The target is a flavoprotein domain-containing protein from Bacillota.

Target sequence: MIEAIVNEVIKRLQERMQKATVFFTGGAYGFQESMQQIKQLKEEGWELNVLLSNSAAYVLTPQLIKEELGISEVHVEREVKGLKPYYDGISALIFPTLTLNTAVKVSLGIADNLATNLASHVIMKGIPIIAARDGCDLRSPIREEFGLHKAPQAYVNQVDQYLHQLESFGVKLVKAKELSDVVRASALPCFHKEAQAGSSARVKDVQKRVLTRSDVIEAKQKFFALRVSSATIISPLALDTAKELGVELIRHK

Starting minibinder sequence: SGARAELARRSIAFARYFQQRFRDHEGEEESEEMREDKMLVQILLNYLRLVAPQNPEAREFLKQQ

Modelled complex:
Amino acid sequence: MIEAIVNEVIKRLQERMQKATVFFTGGAYGFQESMQQIKQLKEEGWELNVLLSNSAAYVLTPQLIKEELGISEVHVEREVKGLKPYYDGISALIFPTLTLNTAVKVSLGIADNLATNLASHVIMKGIPIIAARDGCDLRSPIREEFGLHKAPQAYVNQVDQYLHQLESFGVKLVKAKELSDVVRASALPCFHKEAQAGSSARVKDVQKRVLTRSDVIEAKQKFFALRVSSATIISPLALDTAKELGVELIRHK
Amino acid sequence: SGARAELARRSIAFARYFQQRFRDHEGEEESEEMREDKMLVQILLNYLRLVAPQNPEAREFLKQQ
């Protein structure tokens, strides 16, 4: 009986937390899937502050966004006078169409426009950022269709490092189709998680005598590098697998 | 049980979050929503006092109050 009352209290408080800023940047890459996810949040009663970058306003247009979401107000970057309305009292900042340019700038600490200023401010306040990674995938079929898939591996690896740096800042890079699920989860008790403190979590220290293929395969999901001791034996198969999967092997001195 | 431990963890997380919001808005005119939220958080605190004998995490959180 008391537990049911407490669950209802938590439900009421959680509904109070259902406020987010939704910032569309760049073009239409992944837009349909991301928009369906944002619609689900709106249908659940989330209060959404919707922003468009200047480029997104040209490509997507405020009218399209208003029609798709059934809302009367969408603010374009050139119209915005200050940050406070877009970070105050929100439980999440959402980038449904995150551009590579914005991702790289945030990963480098550059805060030279509305999106990067807002992201920087939100990171410093410890508010979750959830972003669809679809527009940042250099190996996507859509990039191949436009001839934008021919970058050397070193360029691809550098971009992946920038994205990993975002994740170390606590930014949740997800597929567009997962956006609403991760937003809902981020509004829950993750406030006492260590994710906000992580800054170098993309390198795994491996404390093994022999590094195996399995270790590399398991690491690929979460890490871009494995650090091993000077005495660790790297099996030939692990070395080949690391090269194929783009996992860097680093030796301690 | 596991369910009771989870409810206590959630109660702590929501109480902590909203207490910070109350501090962040200290000195501002209190809205009806803020007043309601303070009452709801008090219910969470009362629950945590109830379960504290069997819940070390609740005891630790309450010491910080």

All structures and binding outcomes here come from computational prediction, not from measurement.

Problem: The starting binder is the first template, the best design so far. Is predicted binding worse or better with the changes S11Y and V41S?

Solution: Far worse. Binder S11 only grazes target V6 and I10, as binder V41 does target L13, and the new design cannot be placed reliably on the target. Tyrosine may be too large for position 11, though either change could be responsible.

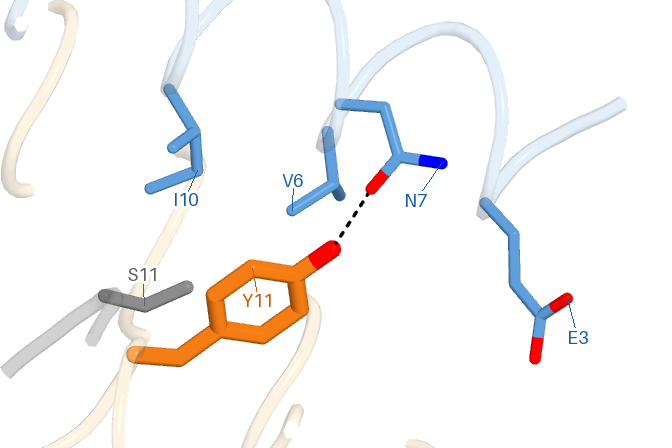
S11Y, with the old side chain in gray, the new one in orange, and target E3, V6, N7 and I10 in blue. Only one of the repeated predictions is pictured each time, with dashes for its possible hydrogen bonds; the text goes by what most predictions agree on, which may be fewer bonds.

Problem: Before F18V and L44R go on an order sheet, are they predicted to hurt binding?

Solution: Yes, severely, and no credible complex emerges. In the template, F18 lies against target L13, R16 and M17, and L44 against target V9 and L13. Shrinking one hydrophobic side chain and putting a charge in place of the other probably undoes this packing.

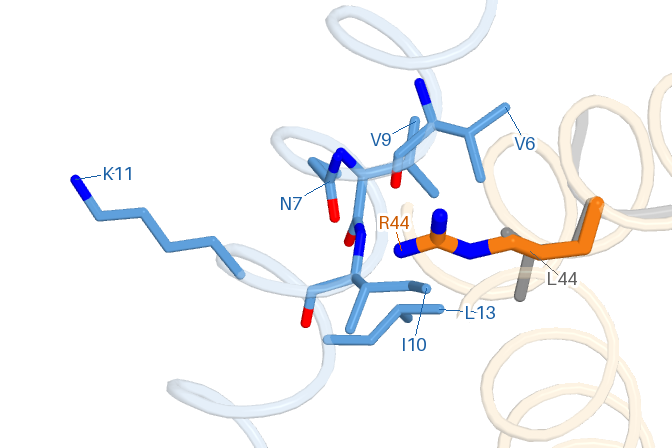
L44R laid onto the template's pose, near target V6, V9, I10 and L13.

Problem: Would you expect L7Y and R10V to destabilise the complex?

Solution: No, predicted stability is about the same, so the template stays. Binder Y7 keeps target E3 and trades V6 for N7. Binder V10 loses arginine's hydrogen bond to target Q14 but keeps I10 and adds C190, while binder Y47 gains a hydrogen bond to target E3. Gains and losses may cancel.

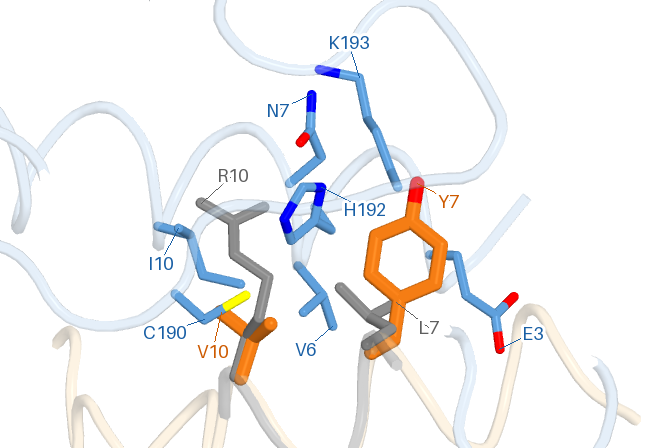
L7Y and R10V near target E3, N7, I10 and C190, with the old binder laid onto the new pose.

Problem: Relative to the template, would R10L and S11I be expected to raise or lower binding?

Solution: Neither, and they are not kept. Binder L10 touches target I10 and C190 without the bond to Q14, and binder I11 settles against target V6. Position 11 can apparently take a somewhat larger side chain than serine.

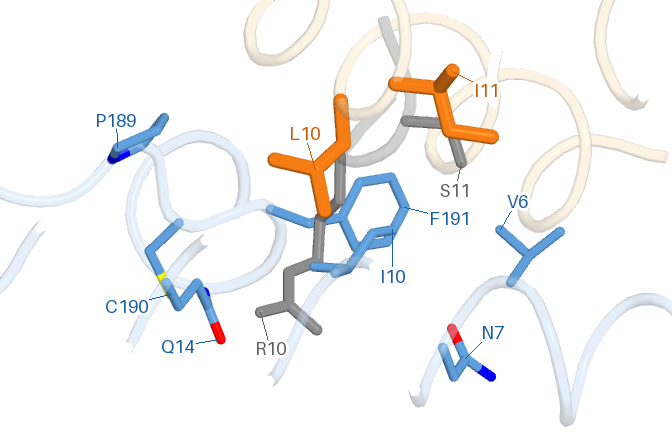
R10L and S11I near target V6, I10, Q14 and C190.

Problem: Would L40D and Y47I disrupt binding?

Solution: No, predicted binding looks undisturbed, and the template stands. Binder D40 still touches target V9 and L13 and forms a salt bridge with R12, which may offset the cost of a charge beside hydrophobic residues. Binder I47 covers target I2 and V6 as tyrosine does.

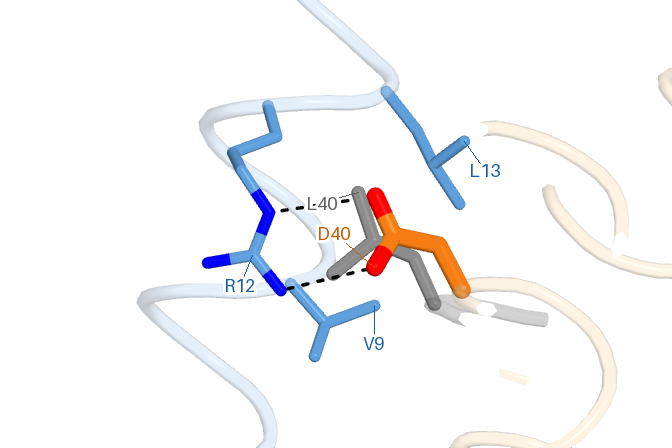
L40D beside target V9, R12 and L13.

Problem: Is modelled binding worse or better with F14K and D37L?

Solution: Worse, and the binder shifts. Like phenylalanine, binder K14 reaches target I10, L13, Q14 and M17, and it adds a hydrogen bond to Q14, but a charged chain probably suits this largely hydrophobic patch less well. Binder L37 gives up the salt bridge to target R16, which could also contribute.

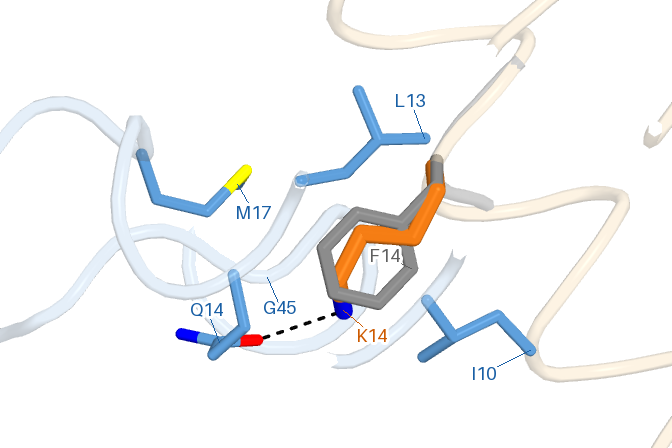
F14K among target I10, L13, Q14 and M17, with the old binder laid onto the new pose.

Problem: Suppose you are about to order L7Y with Y17H. Do they hurt binding?

Solution: No, they are predicted to help, and this design becomes the template. Binder H17 keeps target M17 and adds P189. Binder Y7 rests on target E3 and N7, and binder Y47 gains a hydrogen bond to E3, though binder R10 loses its bond to target Q14. L7Y also appears in an earlier neutral design, which hints at a role for H17, but neither change is tested alone.

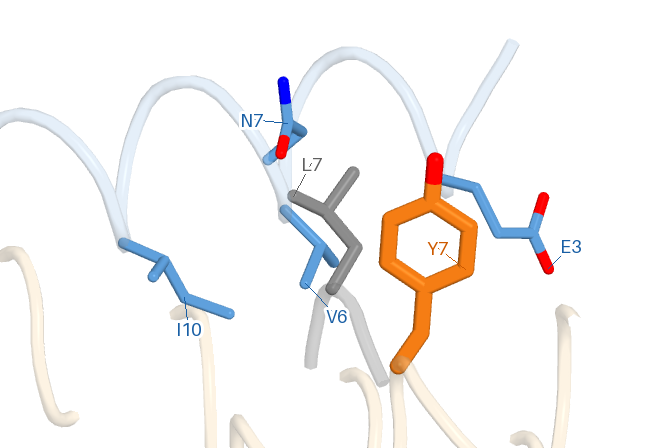
L7Y near target E3, V6, N7 and I10.

Problem: Would you expect I43H and L44V to destabilise the complex?

Solution: Yes, the modelled complex is less stable. Binder H43 still meets target V9, but binder V44 only skims target V9 and L13, where leucine sits firmly. Valine may be too short, and the more polar histidine may also be a poorer partner for V9.

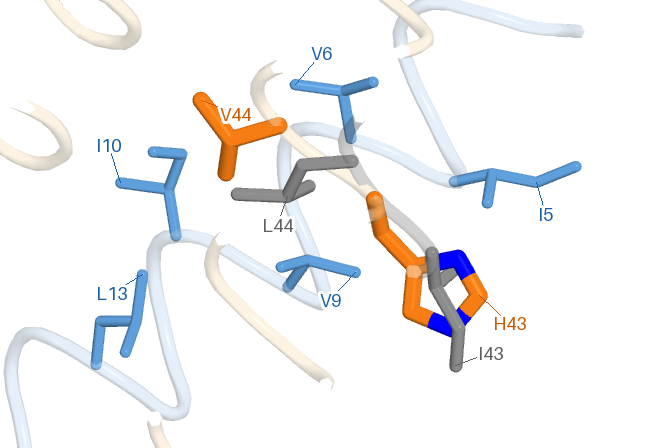
L44V and I43H near target I5, V6, V9, I10 and L13.

Problem: Compared with the template, should A13R and F18M raise or lower predicted binding?

Solution: Lower it, by a large margin. Binder R13 makes fuller contact with target P189 than alanine does, but binder M18 holds only target L13, losing R16 and M17. The missing ring is a plausible cause, although the bulky arginine cannot be ruled out.

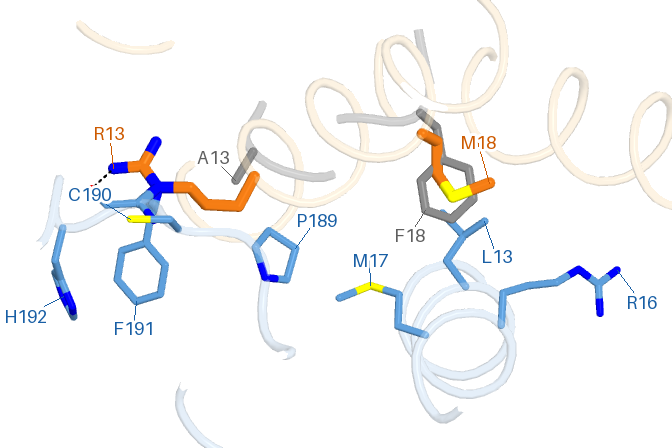
F18M and A13R near target L13, R16, M17 and P189.

Problem: Would R10M and F14K disrupt binding?

Solution: Yes, predicted binding weakens. Binder M10 keeps target I10 but loses C190, and binder K14 again bonds to target Q14 while losing P189. Other hydrophobic residues are tolerated at position 10, and both designs with F14K fare worse, so suspicion falls on the lysine.

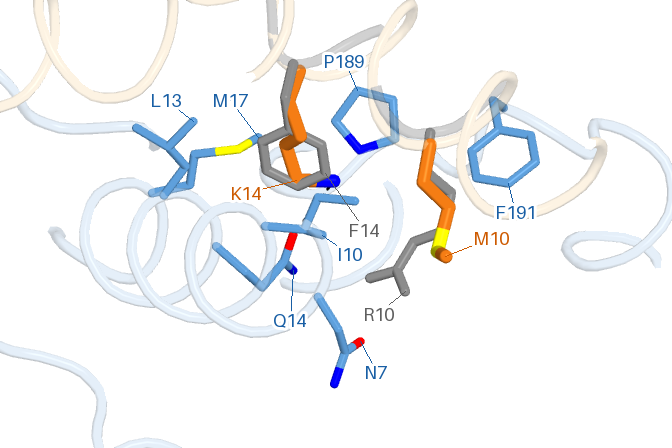
F14K and R10M near target I10, L13, Q14, M17 and P189.

Problem: Is computed binding worse or better with S11Y and L44W?

Solution: Much worse, with no dependable bound arrangement from which to read contacts. Binder L44 already fits against target V9 and L13, and binder S11 lies close to target V6 and I10, so large rings may crowd the target helix. Both designs with S11Y end this way, though each carries another change.

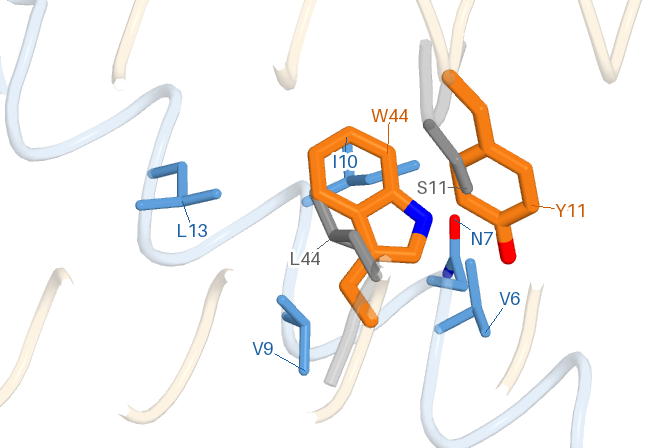
L44W and S11Y laid onto the template's pose, near target V6, V9, I10 and L13.

Problem: Before Y7H and F18Q go on an order sheet, do they hurt binding?

Solution: Yes, binding is predicted to suffer. Binder H7 stays on target E3 and hydrogen-bonds to N7, while binder Y47 loses its bond to E3. Binder Q18 retains target L13 but not R16 or M17. This echoes the methionine design and suggests that the broad ring of F18 matters.

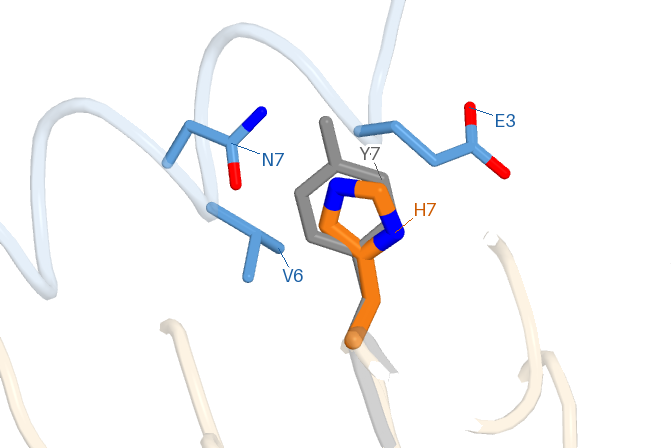
Y7H near target E3, V6 and N7, with the old binder laid onto the new pose.

Problem: Would you expect E33A and L40E to destabilise the complex?

Solution: No, computed stability is roughly unchanged, and the template remains. Binder A33 loses the salt bridge to target R16, while binder E40 forms one with target R12 and still lies on V9 and L13. Position 40 again accepts an acid, plausibly because that arginine is within reach.

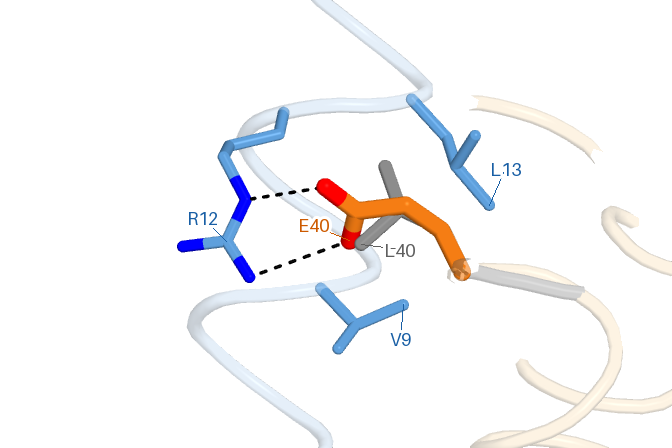
L40E beside target V9, R12 and L13, with the old binder laid onto the new pose.

Problem: Relative to the template, would Y7L and D24E be expected to raise or lower binding?

Solution: Raise it, according to the prediction, and both changes enter the template. Binder D24 has no lasting target contact, whereas the longer E24 reaches target K125 in a salt bridge. The restored binder L7 returns to target E3 and V6, and binder Y47 lets go of E3. The new bridge is an appealing explanation, but its effect is not isolated.

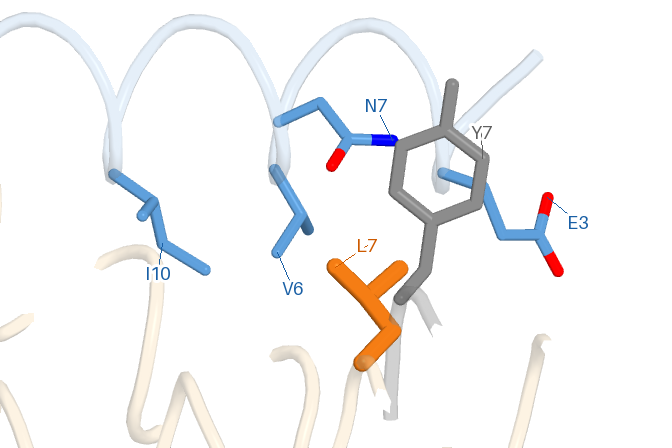
Y7L near target E3, V6, N7 and I10.

Problem: Would L7K and H17V disrupt binding?

Solution: No, they enhance predicted binding and are kept. Binder K7 preserves leucine's contact with target E3 and V6, adding a salt bridge to E3 and a hydrogen bond to N7. Its hydrocarbon stem and charged tip seem suited to this mixed surface. Binder V17 keeps target M17 but loses P189, and binder R10 regains its bond to target Q14. Either change may contribute.

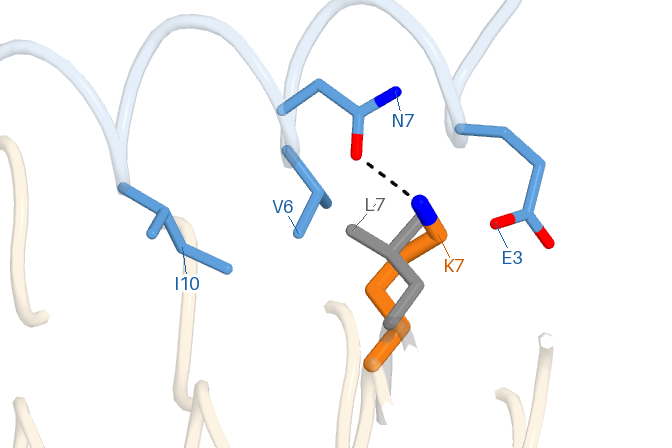
L7K near target E3, V6, N7 and I10.

This last design is the best overall. It differs from the start by L7K, Y17V and D24E, has a confidently modelled interface, and is predicted to bind far better.

Final sequence: SGARAEKARRSIAFARVFQQRFREHEGEEESEEMREDKMLVQILLNYLRLVAPQNPEAREFLKQQ

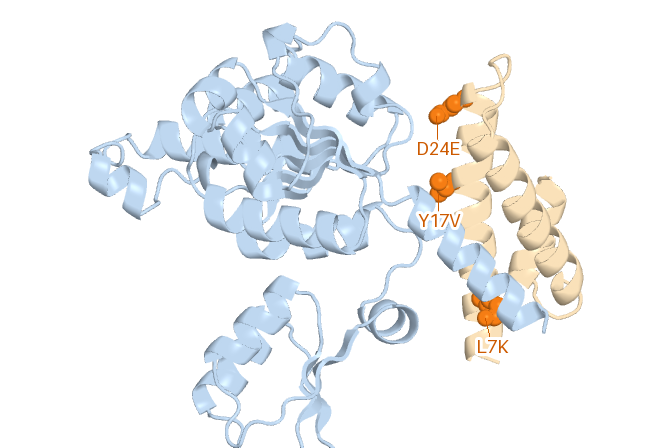
The final complex, with the target in pale blue, the binder in pale orange, and binder K7, V17 and E24 as orange spheres.

The predictions favor a binder that covers the target's hydrophobic stripe of V6, V9, I10, L13 and M17. Binder F14, F18 and L44 appear to carry this core, with aromatic rings preferred at 14 and 18 and a medium-sized aliphatic chain at 44. Every design that replaces one of them fares worse, although always alongside a second change.

Around the core, the predictions favor complementary charges: binder R4 and K7 facing target E3, binder E24 reaching target K125, and binder acids such as D37 beside target R16. Binder positions 10, 17, 40 and 47 are more forgiving, accepting valine or leucine at 10, histidine or valine at 17, an acid at 40 and isoleucine at 47. The changes to avoid, on this evidence, are tyrosine at 11, lysine at 14, loss of the ring at 18, and a shorter, much bulkier or charged side chain at 44.